Engineer: The site on our target, a transcriptional regulator from Paraburkholderia, mixes nonpolar side chains with acidic ones across a helix and neighbouring strands. How does a minibinder cover the greasy parts without stranding those charges away from water?

The target sequence is: MQTGTPGKPTVLYEAAPGSEDRSSSAYPVFLLGLLATLRHRLDDAQFEDILTETGRRLARENGLPASSDFTSNLADAMAVVDALGAHTEAVPDGDAVMVRNYSCPVAGAVRESPCVCRALAAYFSEATGRPVTEHCLREGRLICQYRIAKA

The starting binder, 90 residues long, is: SDDDEYLRDLAFINRYLAIRALIRAARRAGDRRLVRRLRRILRRQRRPYLRGNLDFRRILRALRRAVKDVDDPEVQRLYRRIYRKYRGAN

Modelled complex:
């Protein structure tokens, strides 16, 4: 939990760094509108292709995979999303790894458009070279989950 | 066994991320010395992990020493969270 964000405004209404993002709630609204428009205008295959490419692009823009080692690649992939505000954990799930995110930085978008989880599944798949499926829980606390095949 | 190696890999990942979270907090605090010290601790974790000999209690002690005099609330909150989660993990 974080406090003390508000700066002391001056006559020029200047506050803490990043104050130009004070309407950051607008980005989820615009994102949801864009996704709804794309979903309406495209067929299922076209829409999924956009989600898949979006996730893969995020991995490549961060230089992932950076090695041939699965454990290192997964650690790096999780570190990227944690730097964006997530809190991820890798837990065992039979013969696979479940990556759980307990603090989704785009939770509003995920609750209203589950397709965002599919983009992140594609991100983890590109970053690790393994098949990934999304298993997000949305009924209570939002827990974004991605099951990554061990081999 | 393969199952034991797998669980060690997952533990390594989660502990690696915990230290990365501290590094991010140190960067936000502008504390370059702490960033360098935490990066050194992060690198030291890899060699014992690769040898199958990771003792995270040693890492926790190094983290405590690195942050004990740091006057930044976020760094202190993250360290306490890491400590509570992992103090009995071994």
């Amino acid at each position: 939990m974080q406090t003390g964000t508000p700066g002391k405004p001056t006559v020029l209404y200047e506050a803490a760094p990043g104050s130009e993002d004070r309407s950051s709630s607008a980005y989820p609204v615009f994102l949801l509108g864009l996704l709804a428009t794309l979903r309406h205008r495209l067929d299922d295959a076209q829409f999924e292709d956009i989600l898949t490419e979006t996730g893969r692009r995020l991995a490549r823009e961060n230089g992932l995979p950076a090695s041939s080692d699965f454990t290192s690649n997964l650690a790096d992939a999780m570190a990227v999303v944690d730097a964006l505000g997530a809190h991820t954990e890798a837990v065992p799930d039979g013969d696979a790894v479940m990556v759980r995110n307990y603090s989704c930085p785009v939770a509003g978008a995920v609750r209203e458009s589950p397709c965002v989880c599919r983009a992140l599944a594609a991100y983890f798949s590109e970053a690790t070279g393994r098949p990934v499926t999304e298993h997000c829980l949305r009924e209570g606390r939002l827990i974004c989950q991605y099951r990554i095949a061990k081999a | 066994s393969d199952d034991d190696e797998y669980l060690r890999d997952l533990a390594f990942i989660n502990r690696y991320l915990a230290i990365r979270a501290l590094i991010r907090a140190a960067r936000r605090a502008g504390d370059r010395r702490l960033v360098r010290r935490l990066r050194r601790i992060l690198r030291r974790q890899r060699r014992p992990y690769l040898r199958g000999n990771l003792d995270f209690r040693r890492i926790l002690r190094a983290l405590r020493r690195a942050v004990k005099d740091v006057d930044d609330p976020e760094v202190q909150r993250l360290y306490r969270r890491i400590y509570r989660k992992y103090r009995g993990a071994n």

Analyst: It begins by laying its first helix across the site. The binder's Y6, L7 and L10 gather around the target's P92, while its I13 and L17 meet the target helix around M78. All structures and binding effects here are computed estimates, which only experiments could confirm.

Engineer: Would the mutation G88N make the binder better?

Analyst: Probably not; it looks unchanged. Binder position 88 lies in a loop, and neither glycine nor asparagine makes steady contact with the target, so the added amide has no evident partner there. The starting design remains the reference.

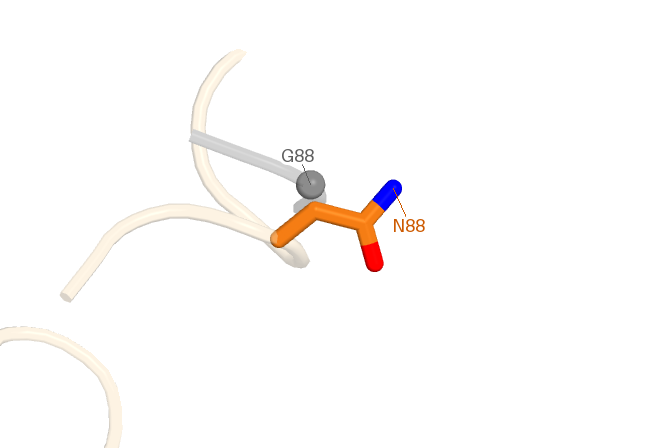
G88N is shown with no target residue near enough to draw; in these close-ups, old side chains are gray, new ones orange and target residues blue. Only one of the repeated predictions is pictured each time, with dashes for its possible hydrogen bonds; some don't hold up in repeat predictions, and the text doesn't count them.

Engineer: Where does a variant with Y6F and R20E stand relative to the reference?

Analyst: Ahead, by prediction, and it becomes the new reference. Both mutations are in the first helix. Y6 lies against the target's P92, V97 and K150 and hydrogen-bonds to the backbone of A96. F6, lacking the hydroxyl, loses that bond and trades P92 for F70 as the pose shifts. R20 only grazes the target's A79, and E20 has no lasting contact.

Elsewhere, the binder's R24 gains a hydrogen bond to the target's D82 backbone, while its D9 loses one to T71, L10 leaves V91 and Y16 leaves A75. Phenylalanine may suit its largely nonpolar surroundings, but neither mutation can be credited alone.

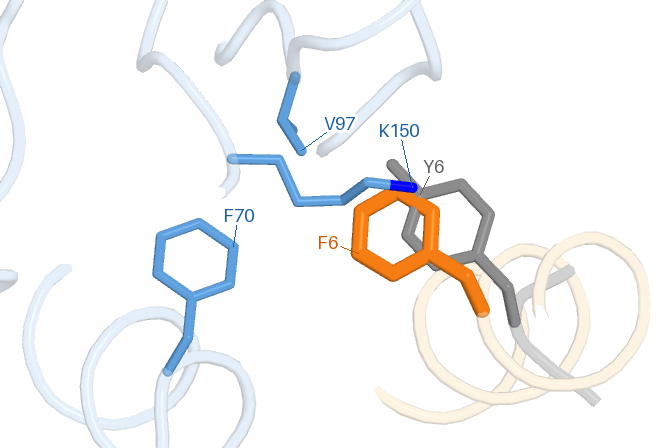
Y6F is shown near target F70, V97 and K150, with the old binder laid onto the new pose.

Engineer: Is binding increased, decreased or unchanged by F12Y, L42A and Y49W together?

Analyst: Increased, in the model, so all three are carried forward. In the preceding design, none of these positions holds a steady contact. Now W49, in the second helix, rests on the target's T71, and Y12, in the first, brushes it. Position 42 stays off the interface.

The pose moves again: the binder's F6 returns from F70 to P92, D9 regains its bond to T71 and L10 recovers V91, while R24 loses its backbone bond. The larger tryptophan ring plausibly reaches the threonine more easily, though its share of the gain is unknown.

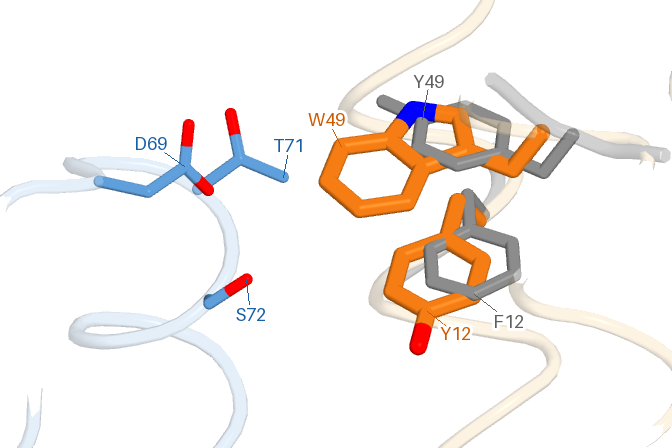
Y49W and F12Y are shown near target D69, T71 and S72, with the old binder laid onto the new pose.

Engineer: On this background, does G88N improve recognition of the target?

Analyst: No; predicted recognition is essentially unaffected. The loop position still finds nothing to hold on the target with either residue, and the reference keeps its glycine.

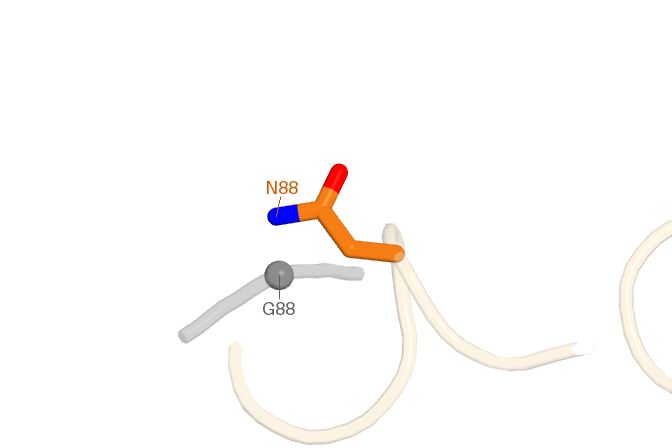
G88N is shown with no target residue close enough to appear.

Engineer: Would Y16K with P48M make the binder better?

Analyst: Probably not; it looks about the same, and the reference stays. In the first helix, Y16 sits against the target's A75. K16 keeps that contact and adds a salt bridge to D76, while position 48, in the second helix, makes no steady contact before or after. An exposed salt bridge often earns little, because both charges are already comfortable in water, which may apply here.

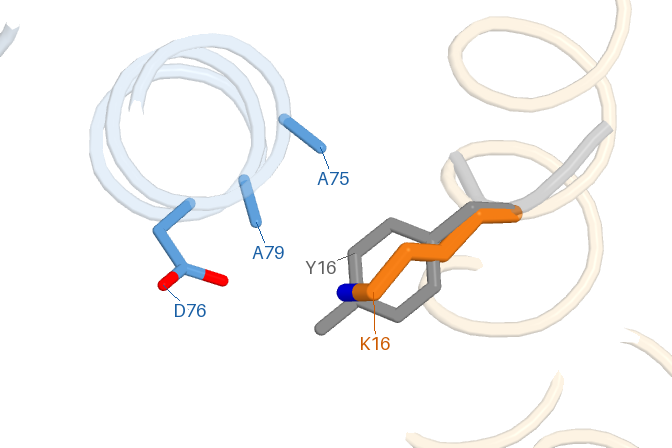
Y16K is shown with target A75, D76 and A79.

Engineer: How does a variant with Q45H and R81Q compare with the reference?

Analyst: It is predicted to be level, so neither is kept. Position 45, in the second helix, engages the target with neither side chain. R81, in the fourth helix, just skims the target's H87, and glutamine gives up that touch, which seems too marginal to matter.

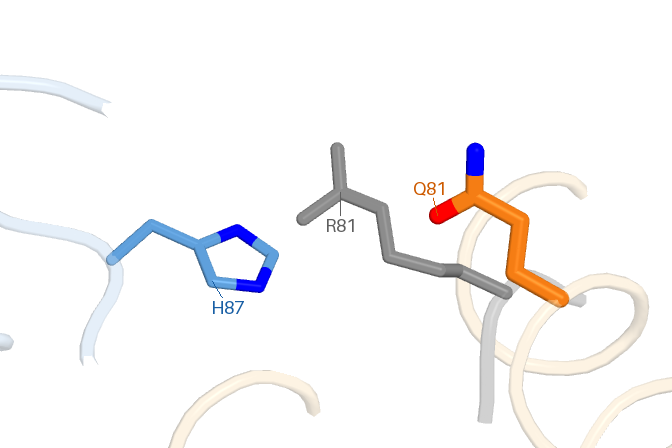
R81Q is shown beside target H87.

Engineer: How would you classify the effect of A29Y on binding?

Analyst: Decreased, according to the prediction, and alanine stays. This first-helix position has no stable target contact with either residue, so the contacts don't explain the loss. A bulky ring might disturb the binder's own packing, but that is conjecture.

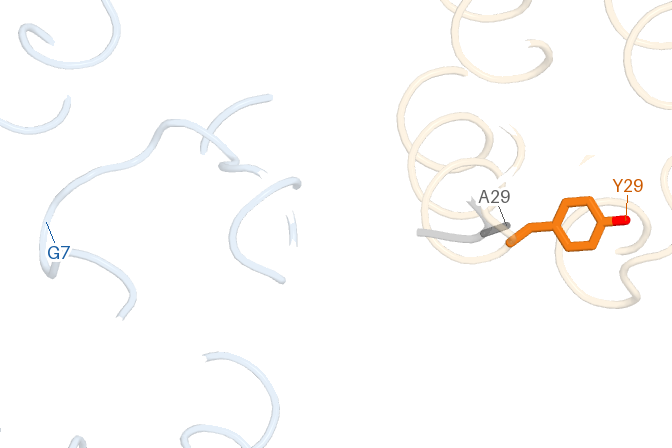
A29Y is shown with target G7.

Engineer: Do F6N and L10R improve recognition?

Analyst: No, predicted recognition worsens sharply, and the pair is dropped. In the reference, F6 and L10 share the target's P92 and V97, with F6 also reaching K150 and L10 reaching V91. The variant cannot be placed reliably on the target, so it has no contacts to read. A small amide and a charged side chain are presumably poor covers for proline and valine, although this round cannot divide the blame.

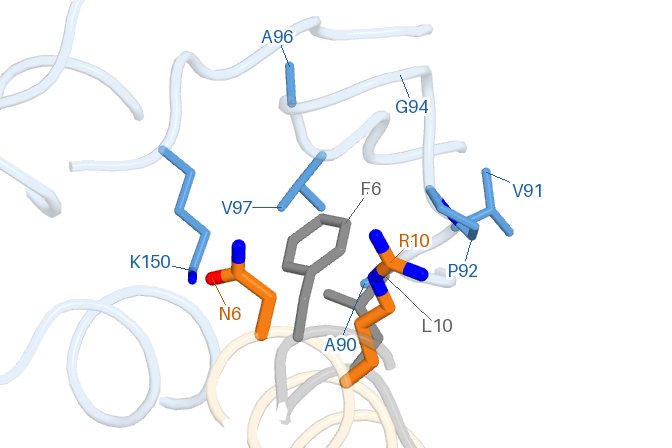
L10R and F6N are shown near target V91, P92, V97 and K150, with the variant laid onto the earlier design's pose.

Engineer: Would R8E, R15Q and Y79F give a better binder?

Analyst: Probably not; it looks worse, and the reference holds. Positions 8 and 15 are in the first helix and 79 is in the fourth, all without steady target contacts in either design. Losing positive charge could matter beside an acidic site, but the contacts offer no explanation.

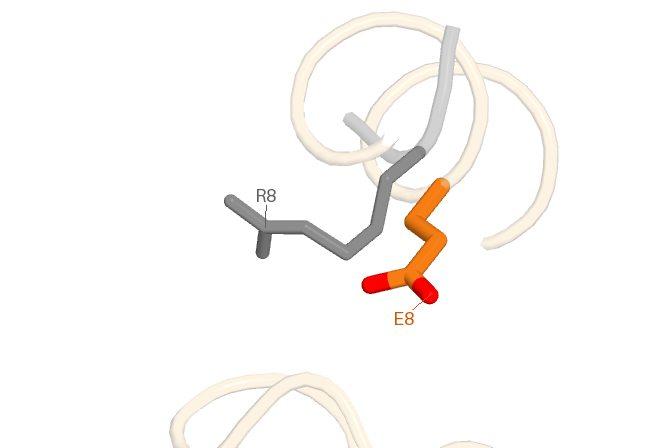
R8E is shown with no target residue within drawing range.

Engineer: Where does a variant with I13L, L17V and D72Y stand?

Analyst: Far behind the reference in the predictions, so it is set aside. The binder's I13 nestles among the target's T71, L74, A75 and M78, and its L17 covers M78 and A79. D72 is a loop residue off the interface. No trustworthy pose emerges for the variant. Leucine moves the branch point at 13 and valine shortens the reach at 17, so shape may matter as well as greasiness, though the loop mutation could also contribute.

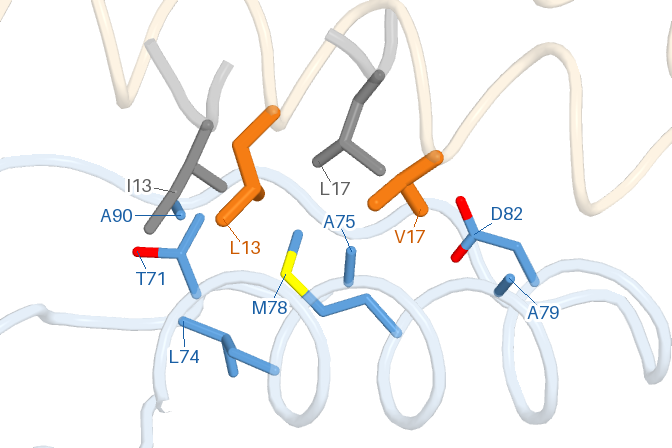
I13L and L17V are shown among target T71, L74, A75, M78 and A79.

Engineer: Do R24K, W49Y and D72N increase binding, decrease it or leave it unchanged?

Analyst: Computed binding is greatly decreased, and none is adopted. R24, in the first helix, lies against the target's D82 and A83, whereas K24 hardly reaches them. Returning to tyrosine at 49 loses the T71 contact, and position 72 remains uninvolved. The pose shifts, and the binder's Y16 comes off A75. Lysine keeps the charge but lacks arginine's broad, flat end, so reduced surface coverage at both 24 and 49 is a reasonable guess.

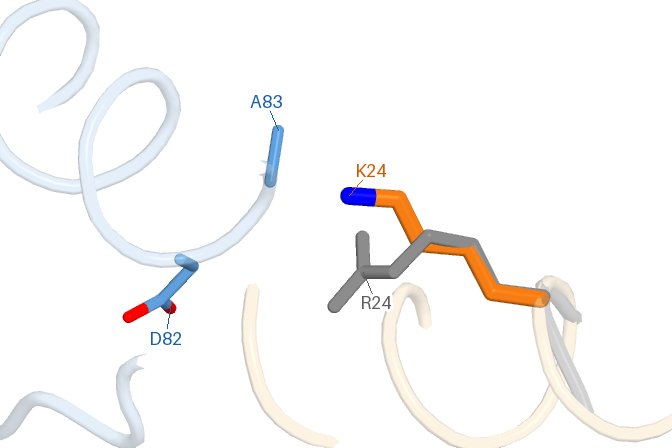
R24K is shown with target D82 and A83, with the old binder laid onto the new pose.

Engineer: Does P48M on its own improve recognition?

Analyst: Yes, predicted recognition improves, and this becomes the reference. Neither P48 nor M48 steadily touches the target, but the binder's I13 gains contact with A90. Proline lacks the backbone NH that a helix uses for hydrogen bonding, so replacing it may settle the second helix next to W49. The same mutation gave no net gain alongside Y16K, which hints that the lysine offset its benefit.

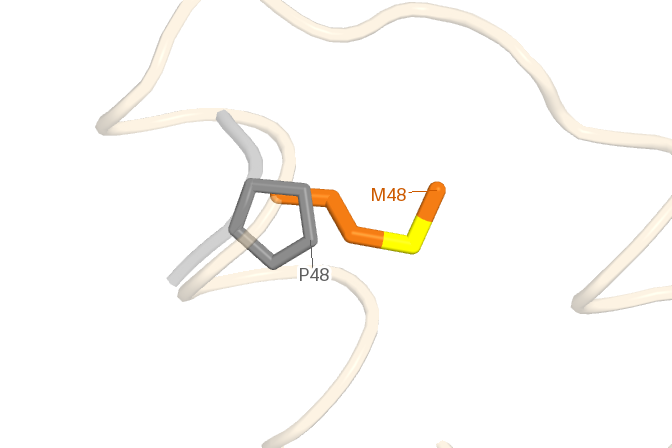
P48M is shown with no target residue near enough to include.

Engineer: Would F6I, L10F and Y16L make the binder better?

Analyst: Probably not; it looks much worse, and the reference is retained. F6 and L10 cover the target's P92 and V97, while Y16 now both rests on A75 and hydrogen-bonds to D76. The variant yields no dependable pose. All the replacements are nonpolar, but swapping where the ring sits may spoil the fit over the strands, and leucine cannot make tyrosine's hydrogen bond. Their separate effects are unresolved.

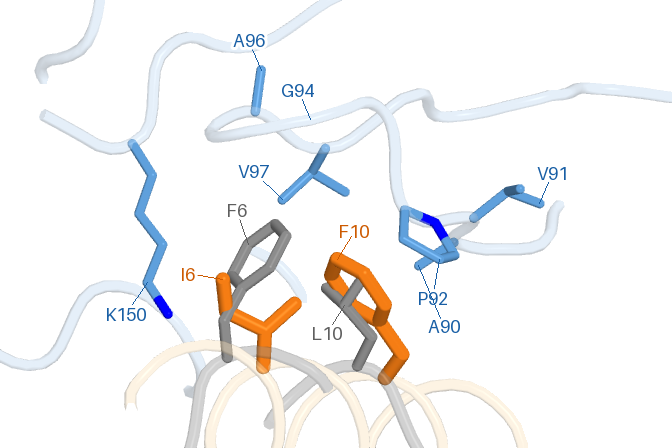
L10F and F6I are shown near target V91, P92, V97 and K150.

Engineer: Where does L17Y stand against the reference?

Analyst: Far behind, as modelled, so leucine stays. L17 fits against the target's M78 and A79, but with tyrosine there is no convincing placement of the binder. This mutation comes alone, so the loss belongs to it. The long, rigid ring probably needs more room than the facing helix allows.

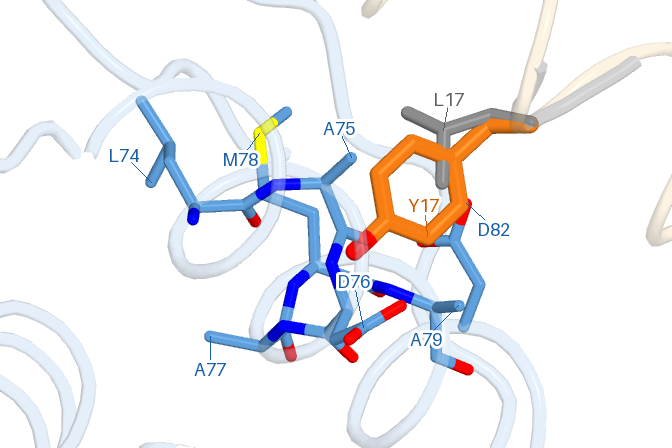
L17Y is shown near target M78, A79 and D82, with the variant laid onto the earlier design's pose.

Engineer: And how do you classify L10M, N14A and K85E?

Analyst: Predicted binding is greatly decreased, and the reference stands. M10 keeps leucine's contacts with the target's V91, P92 and V97 and adds A90. In the same helix, N14 touches E89 and A90 and hydrogen-bonds to the A90 backbone, all of which alanine loses. In the fourth helix, K85E removes the salt bridge to E89 and could repel it instead.

The binder's L7 also leaves P92. Its D9 and R46 form new salt bridges to K150 and D76, and its E20 meets A79, yet these don't compensate. The lost polar pairings are likely suspects, though no mutation is isolated.

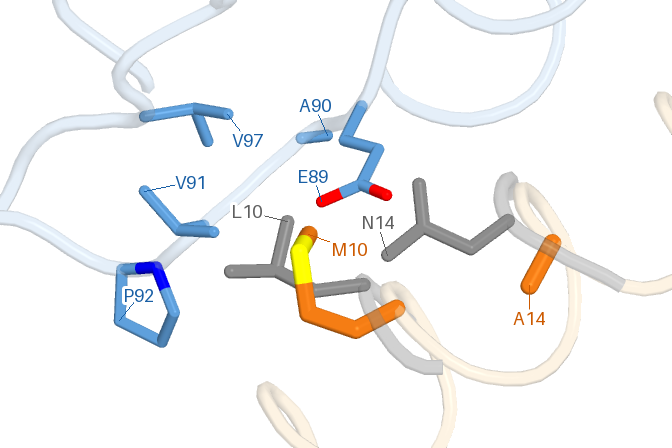
L10M and N14A are shown with target E89, A90, V91, P92 and V97.

Engineer: Which design is best overall?

Analyst: The one carrying Y6F, F12Y, R20E, L42A, P48M and Y49W. It is predicted to bind far better than the start, with a confidently modelled interface.

Its sequence is: SDDDEFLRDLAYINRYLAIEALIRAARRAGDRRLVRRLRRIARRQRRMWLRGNLDFRRILRALRRAVKDVDDPEVQRLYRRIYRKYRGAN

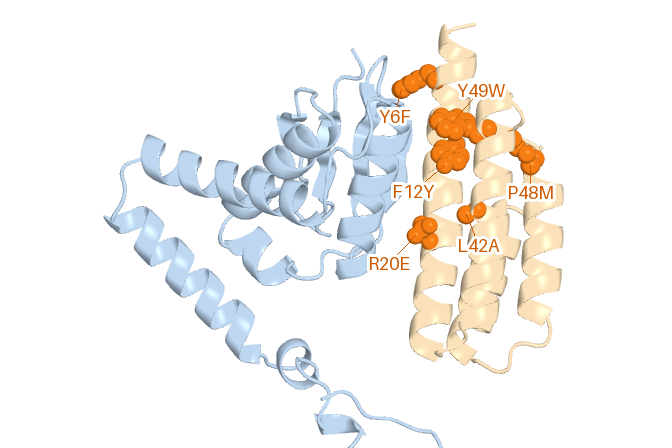
The final complex is shown with the target pale blue, the binder pale orange and side chains that differ from the start as orange spheres.

Engineer: So what does this target want from a binder?

Analyst: The predictions favor a helix with closely fitted nonpolar side chains: F6, L7 and L10 over the target's P92 and neighbouring valines, and I13 and L17 against its helix around M78. Around that core, they favor hydrogen-bonding residues, with the binder's D9 meeting T71, N14 the A90 backbone and Y16 meeting D76. They also favor R24 against D82 and A83, a positive K85 opposite E89, a broad W49 on T71, and methionine over proline at 48.

They argue against tyrosine at 17 or 29. With less certainty, since those mutations came in groups, they discourage polar residues at 6 and 10, reshaping the nonpolar core, trimming 24 and 49, and abandoning the pairings at 14 and 85.